The target is a helix-turn-helix transcriptional regulator from Pseudomonas: MARLEQIAPAPHPRAPATGGLCPRRERMVKQLILANLGDSLEVAELARACALSRSHFSRAFKCSTGLSPQEWIRQQRIQRAKELIIHSALSLTQISQECGFCDQAHFCHIFSRSEGVNPMTWRNHQLRVIAA

Our starting binder is a nanobody: EVQVVESGGGLVQPGGSLRLSCAASGFPSSIFPFGMAWYRQAPGNQHERVAIILNSGKTHYPDSVKGRFTISRDNAKNTGYLQMNSLKSEDTAVYYCARGVVDVDTGVWLTYWGQGTQVTVSS

The two are predicted to dock like this:
């Protein structure tokens, strides 16, 4: 029997968007992004995986997800960083590397813009919430 | 229904070994695993992270268990393992498995926890 903990609220169900990616292609490209968060991700390569031009892919992805590919990738990198902050003893430098940020300073800047607080302050708040 | 089940705990003498397993089942096809961790909690103590294995295969350990504990996984069986060698009395605790995933369809990042398995190291 598993206990479930979420870091972000559950999203609302969406009907498939007209003009967006089909559900199978959307899932495939999201999985590809998630598998490569720690590496360079090129929108052209993602588009090729979907058999679409770069511009068509970017529009279709935004139609389906509400975010550009770059915005969606950045969001996932921050979510992965949150999981590593909670579940590991990795340093901020190691977390930034695991999540594909160019350095710790860039990671802290992007994280703070996204979350409103620096990564260490965020960690302290979350440990109080999830401590049993 | 998602299930995460730890097994392999028990009573062992100091210096002994145990291998814990963390079997998971019932994940929807939309689930993408990103990592697995083992925690432990002794009576009166906070949870301590003792091992993590990332989707990349990289592993990390705190100094208290480094060199003695090894985390691994078998993706085909959806099962993770914690090999614990050279056990000490201070390793006595309930050990919990945490499975980190993301639901690709909803974009929600989730952690599934097992119920724990008791490890007791006593002479």
């Amino acid at each position: 029997m598993a206990r479930l903990e979420q870091i972000a609220p559950a999203p609302h169900p969406r009907a498939p968007a007209t003009g967006g990616l089909c559900p199978r292609r959307e899932r495939m490209v999201k999985q590809l992004i998630l598998a490569n968060l720690g590496d360079s991700l090129e929108v052209a390569e993602l588009a090729r995986a979907c058999a679409l031009s770069r511009s068509h892919f970017s529009r279709a992805f935004k139609c389906s997800t509400g975010l550009s590919p770059q915005e969606w990738i950045r969001q996932q990198r921050i979510q992965r960083a949150k999981e590593l902050i909670i579940h590991s003893a990795l340093s901020l430098t190691q977390i930034s590397q695991e999540c594909g940020f160019c350095d710790q300073a860039h990671f802290c800047h992007i994280f703070s813009r996204s979350e409103g607080v620096n990564p260490m302050t965020w960690r302290n708040h979350q440990l109080r919430v999830i401590a049993a | 229904e998602v299930q995460v089940v730890e097994s392999g705990g028990g009573l062992v003498q100091p210096g002994g070994s145990l291998r814990l397993s963390c079997a998971a089942s019932g994940f929807p096809s939309s689930i993408f695993p990103f990592g697995m961790a083992w925690y432990r909690q002794a009576p009166g103590n906070q949870h301590e992270r003792v091992a993590i294995i990332l989707n990349s295969g990289k592993t990390h350990y705190p100094d208290s268990v480094k060199g003695r504990f090894t985390i691994s996984r078998d993706n085909a069986k959806n099962t993770g393992y914690l090999q614990m060698n050279s056990l000490k009395s201070e390793d006595t605790a309930v050990y919990y498995c945490a499975r980190g995933v993301v639901d690709v369809d909803t974009g929600v990042w989730l952690t599934y926890w097992g119920q724990g398995t008791q490890v007791t190291v006593s002479s």

Let's look at the site. The nanobody's CDR3 and the framework just after it pair with a strand near the target's N-terminus. CDR1 and CDR3 reach the target helix carrying Arg27, Gln31 and Leu34, and another carrying Arg80, Glu83 and His87. Framework and CDR2 residues gather around the end of that second helix and the target's nearby Glu98.

Residues are numbered sequentially along each chain, without an antibody numbering scheme. Every structure and every effect on binding here is a computer prediction rather than a measurement. We compare each mutant with the reference, meaning the best design so far.

## Glutamine at 109

We begin in CDR3, with glutamine in place of Trp109. This mutant is predicted to bind far worse than the starting design. The tryptophan lies against the target's Gln76, Gln79, Arg80 and Glu83, hydrogen-bonds to Gln76 and pairs its backbone with Ile7. The mutant cannot be placed reliably on the target, so we can only infer that losing a flat ring at this spot is costly. We keep Trp109.

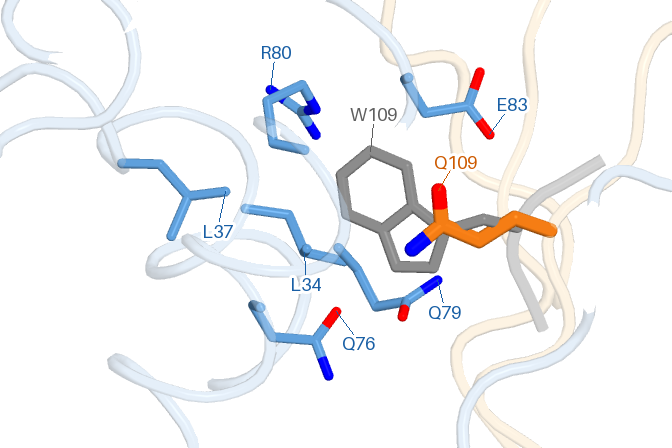
Glutamine (orange) in place of binder Trp109 (gray), with target residues in blue, including Gln76, Gln79, Arg80 and Glu83. Throughout, dashed lines are the polar contacts of just the one model drawn; the text goes by what most predictions agree on, which may be fewer bonds.

## Tyrosine at 32

In CDR1, tyrosine in place of Phe32 is predicted to impair binding. Phenylalanine rests on the target's Leu34 and Ala35. Tyrosine keeps both and adds Gln31, but the binder shifts and loses some packing along the target's N-terminal strand. Perhaps the hydroxyl is awkward beside this nonpolar patch. The reference stands.

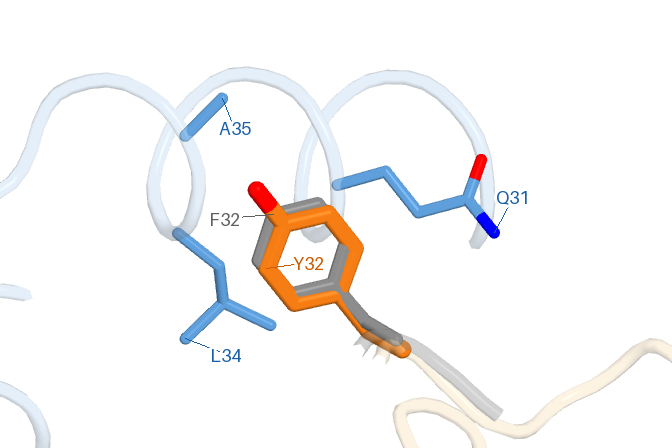
Tyrosine in place of Phe32, beside the target's Gln31, Leu34 and Ala35.

## Valine at 52

Moving to CDR2, valine in place of Ile52 is expected to reduce affinity. Isoleucine sits against the target's His87 and Ser88. Valine, one carbon smaller, may fill that space less well, though the mutant's modelled position is too uncertain to tell. Ile52 stays.

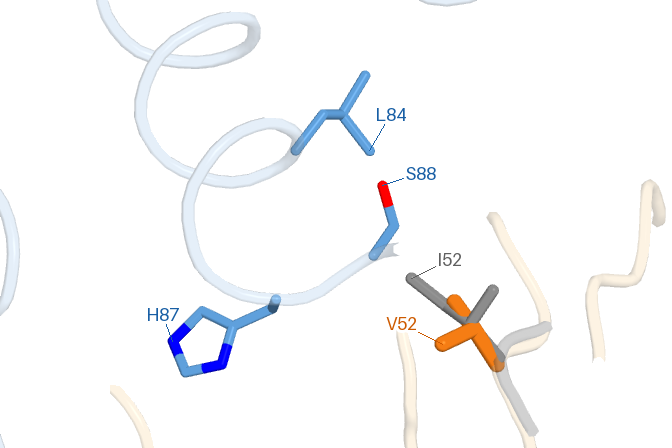
Valine in place of Ile52, with the target's Leu84, His87 and Ser88.

## Isoleucine at 100

Back in CDR3, isoleucine in place of Gly100 is predicted to bind far better. Glycine has no side chain and makes no lasting contact, whereas isoleucine reaches the target's Glu83 and His87. The binder resettles, giving up a little packing elsewhere, while its Arg49 gains a hydrogen bond to the backbone of target Ile85. The likely explanation is that isoleucine fills a gap against the helix, and it may also steady the loop. This mutant becomes the reference.

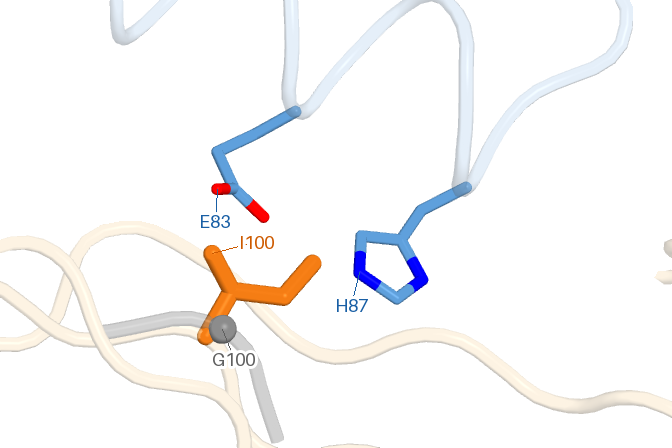
Isoleucine in place of Gly100, next to the target's Glu83 and His87.

## Asparagine at 54, histidine at 109

Now take two mutations together: asparagine in place of Leu54 in CDR2, and histidine in place of Trp109. The pair scores far below the reference. Asparagine trades leucine's packing against the target's Leu84 and Glu98 for a hydrogen bond to Glu98. Histidine keeps the bond to target Gln76 and engages Ile7, but leaves Arg80 as the binder moves. This mutant alone cannot tell us which change is responsible, and we keep neither.

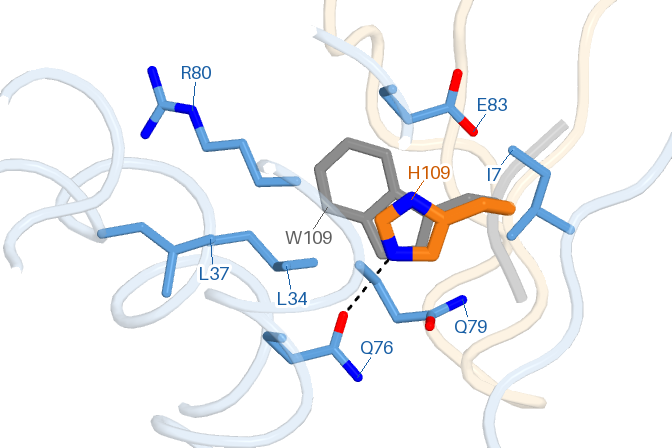
Histidine in place of Trp109 in the double mutant, among target residues including Ile7, Gln76, Gln79, Arg80 and Glu83.

## Glutamine at 52

Glutamine in place of Ile52 is predicted to be severely damaging. It still touches the target's Ser88 but loses His87. In the shifted complex, despite some new contacts elsewhere, binder Thr111 also stops packing against His87, and binder Leu54 leaves target Leu84. Taken with valine, this suggests that position 52 needs both nonpolar character and enough bulk. We retain isoleucine.

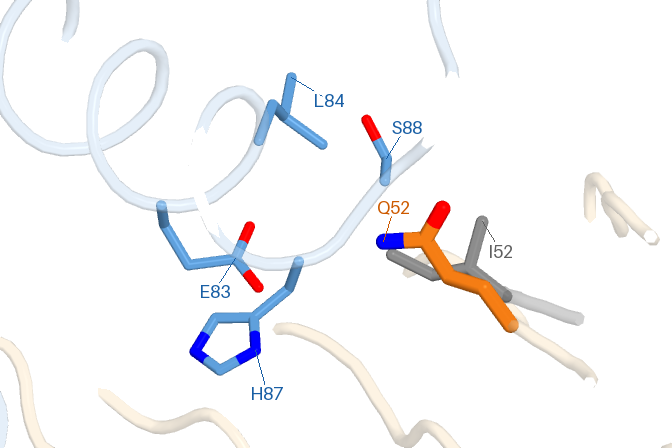
Glutamine in place of Ile52, near the target's Glu83, Leu84, His87 and Ser88.

## Histidine alone at 109

On its own, histidine in place of Trp109 is predicted to be tolerated, scoring about level with the reference. Like tryptophan, it hydrogen-bonds to the target's Gln76 and lies against Gln79, Arg80 and Glu83. A smaller aromatic ring therefore seems sufficient, at least with Ile100 present. That points to Asn54, alone or in combination, as the double mutant's problem. With no gain, Trp109 stays.

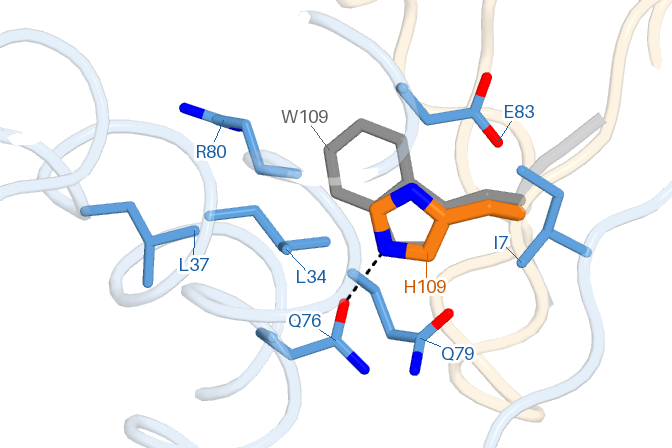
Histidine alone in place of Trp109, with target residues including Gln76, Gln79, Arg80 and Glu83.

## Isoleucine at 32

With isoleucine in place of Phe32, predicted binding is essentially unchanged. In the current reference, phenylalanine touches the target's Gln31, Leu34 and Ala35, and isoleucine keeps the first two. Apparently a nonpolar side chain can serve here without being aromatic. We continue with Phe32.

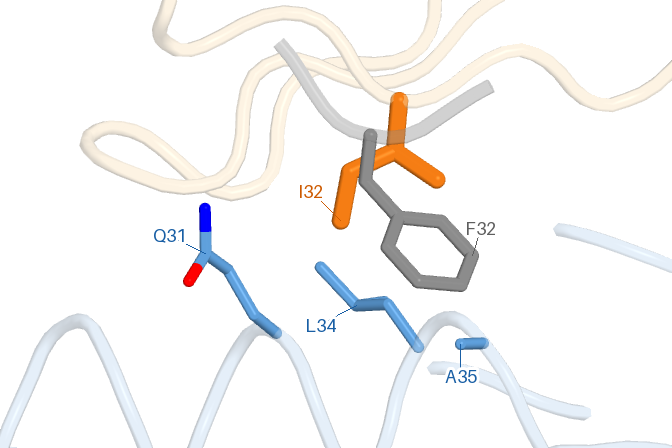
Isoleucine in place of Phe32, alongside the target's Gln31, Leu34 and Ala35.

## Serine at 111

Serine in place of Thr111, in CDR3, scores about the same as the reference. Threonine both hydrogen-bonds to the target's His87 and nestles against it, while serine only grazes it. Those contacts seem dispensable, possibly because other binder residues also surround His87. The mutation is not carried forward.

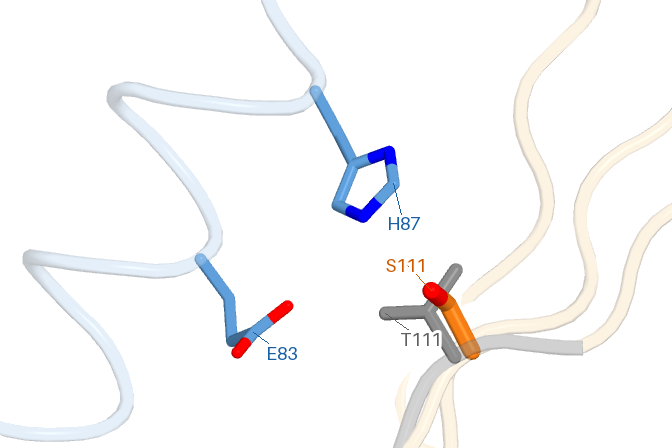
Serine in place of Thr111, with the target's Glu83 and His87.

## Tyrosine at 34

Returning to CDR1, tyrosine in place of the binder's Phe34 is predicted to bind worse. Phenylalanine leans on the target's Arg80 and Leu84. Tyrosine adds a hydrogen bond to Arg80, but the binder shifts and this residue loses Leu84. The new bond may not repay the lost packing and the cost of taking a hydroxyl out of water. We set it aside.

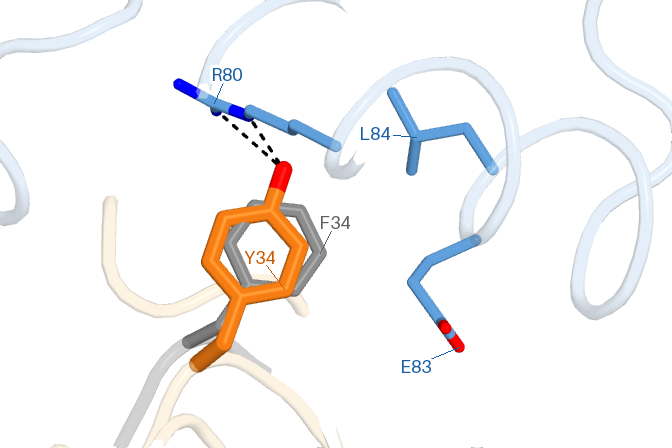
Tyrosine in place of binder Phe34, near the target's Arg80, Glu83 and Leu84.

## Proline at 34, tyrosine at 60

Here we combine proline in place of Phe34 with tyrosine in place of His60, in CDR2. Expected affinity hardly moves. Proline gives up the target's Leu84 and only brushes Arg80, while Tyr60 keeps histidine's contact with target Leu90 and adds packing and a hydrogen bond with Glu98. Gains and losses may cancel, but we cannot separate them. The reference is unchanged.

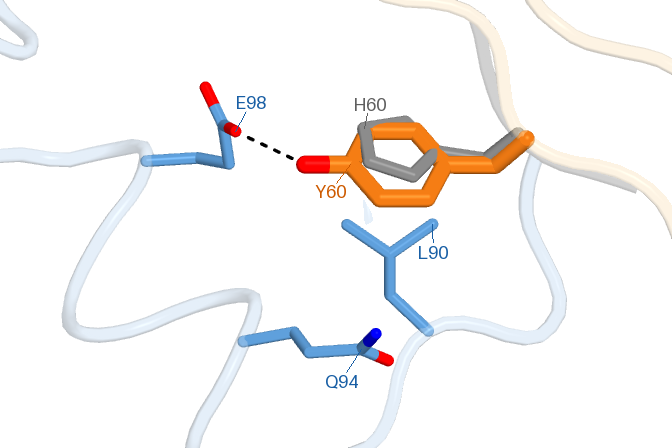
Tyrosine in place of His60, with the target's Leu90, Gln94 and Glu98.

## Isoleucine at 106

Isoleucine in place of Thr106, in CDR3, is predicted to impair binding. Neither side chain holds a consistent contact with the target, and the mutant actually gains contacts along the target's N-terminal strand. The contacts do not explain this result. Thr106 stays.

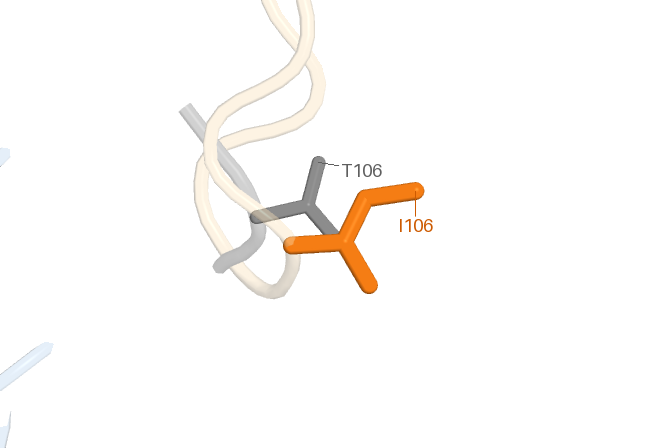
Isoleucine in place of Thr106, with no target residue close enough to show.

## Methionine at 34

Methionine in place of the binder's Phe34 is expected to enhance affinity. Where phenylalanine meets the target's Arg80 and Leu84, methionine meets the target's Leu34. Binder Asn55 also gains hydrogen bonds to Arg80 and to the backbone of that same leucine. A flexible nonpolar chain may fit between these helices more easily than a rigid ring does. We carry Met34 forward alongside Ile100.

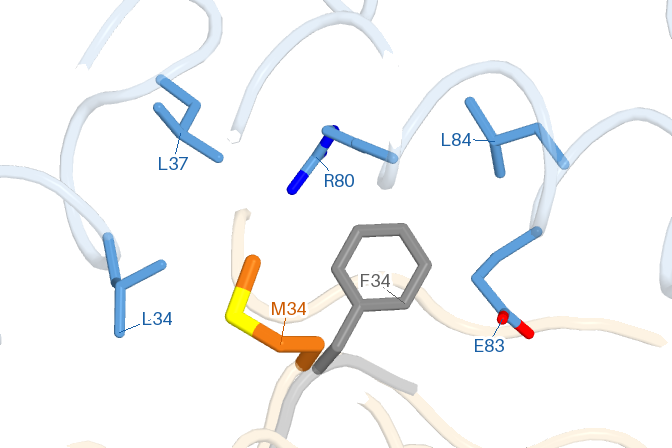
Methionine in place of binder Phe34, among the target's Leu34, Leu37, Arg80, Glu83 and Leu84.

## Serine at 37

Serine in place of the binder's Ala37, in CDR1, is predicted to be neutral. Alanine scarcely reaches the target's His87, while serine hydrogen-bonds to its backbone. That bond may simply replace one made with water. We keep alanine.

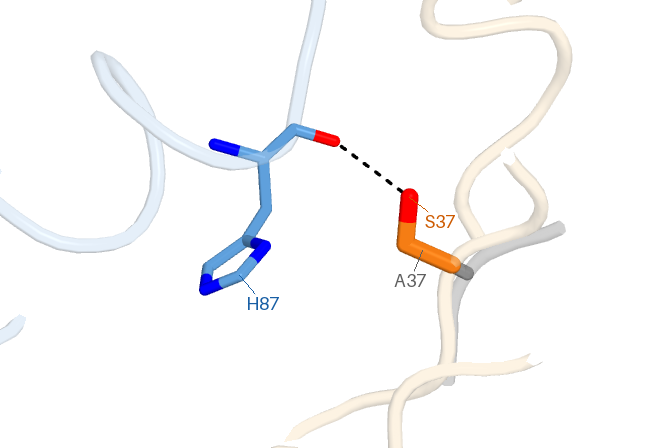
Serine in place of binder Ala37, beside the target's His87.

## Methionine at 32, asparagine at 56

Consider methionine in place of Phe32, together with asparagine in place of Ser56 in CDR2. The pair is predicted to be advantageous. Methionine preserves the contacts with the target's Gln31, Leu34 and Ala35, and asparagine hydrogen-bonds to target Glu98, which serine only skims. Binder Val104 gains packing against target Leu34 and binder Asp105 a backbone hydrogen bond with target Lys30, although binder Asn55 loses its bond to Leu34. Either mutation, or both, could account for the gain, and both enter the reference.

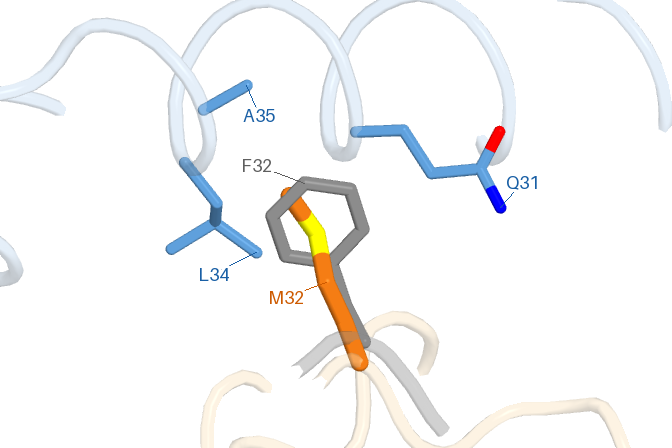
Methionine in place of Phe32, with the target's Gln31, Leu34 and Ala35.

## What this target wants

The best design in the series carries Met32, Met34, Asn56 and Ile100. It is predicted to bind far better than the start, with a confidently modelled interface.

Here is its sequence: EVQVVESGGGLVQPGGSLRLSCAASGFPSSIMPMGMAWYRQAPGNQHERVAIILNNGKTHYPDSVKGRFTISRDNAKNTGYLQMNSLKSEDTAVYYCARIVVDVDTGVWLTYWGQGTQVTVSS

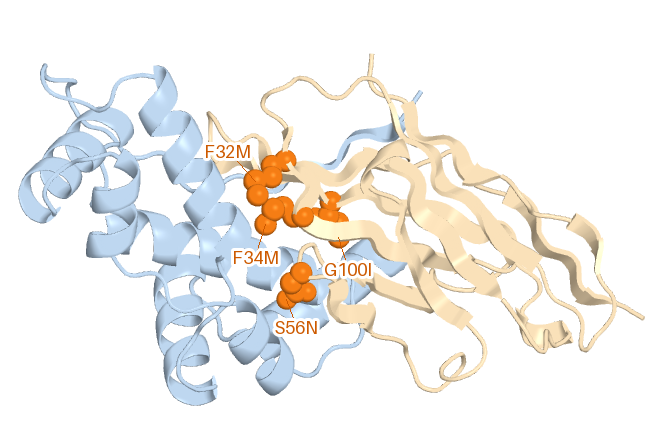
The whole final complex, with the target in pale blue, the binder in pale orange and the side chains that differ from the start as orange spheres.

Above all, the predictions favor nonpolar bulk around the target's Glu83, His87 and Ser88: isoleucine at binder positions 100 and 52, and probably leucine at 54, against target Leu84. At binder position 109 they favor an aromatic ring that can hydrogen-bond, either tryptophan or histidine, within a CDR3 that pairs with the target's N-terminal strand.

Near the target's Leu34, they favor methionine at binder position 34 and a nonpolar side chain at 32. Methionine at 32 scores well together with Asn56, which offers target Glu98 a polar partner.

They argue against glycine at binder position 100, valine or glutamine at 52, glutamine at 109, tyrosine at 32 or 34, and isoleucine at 106. An extra hydrogen bond is no guarantee of better predicted binding, so look first for well-fitted nonpolar packing, and add polar contacts where they leave that packing intact.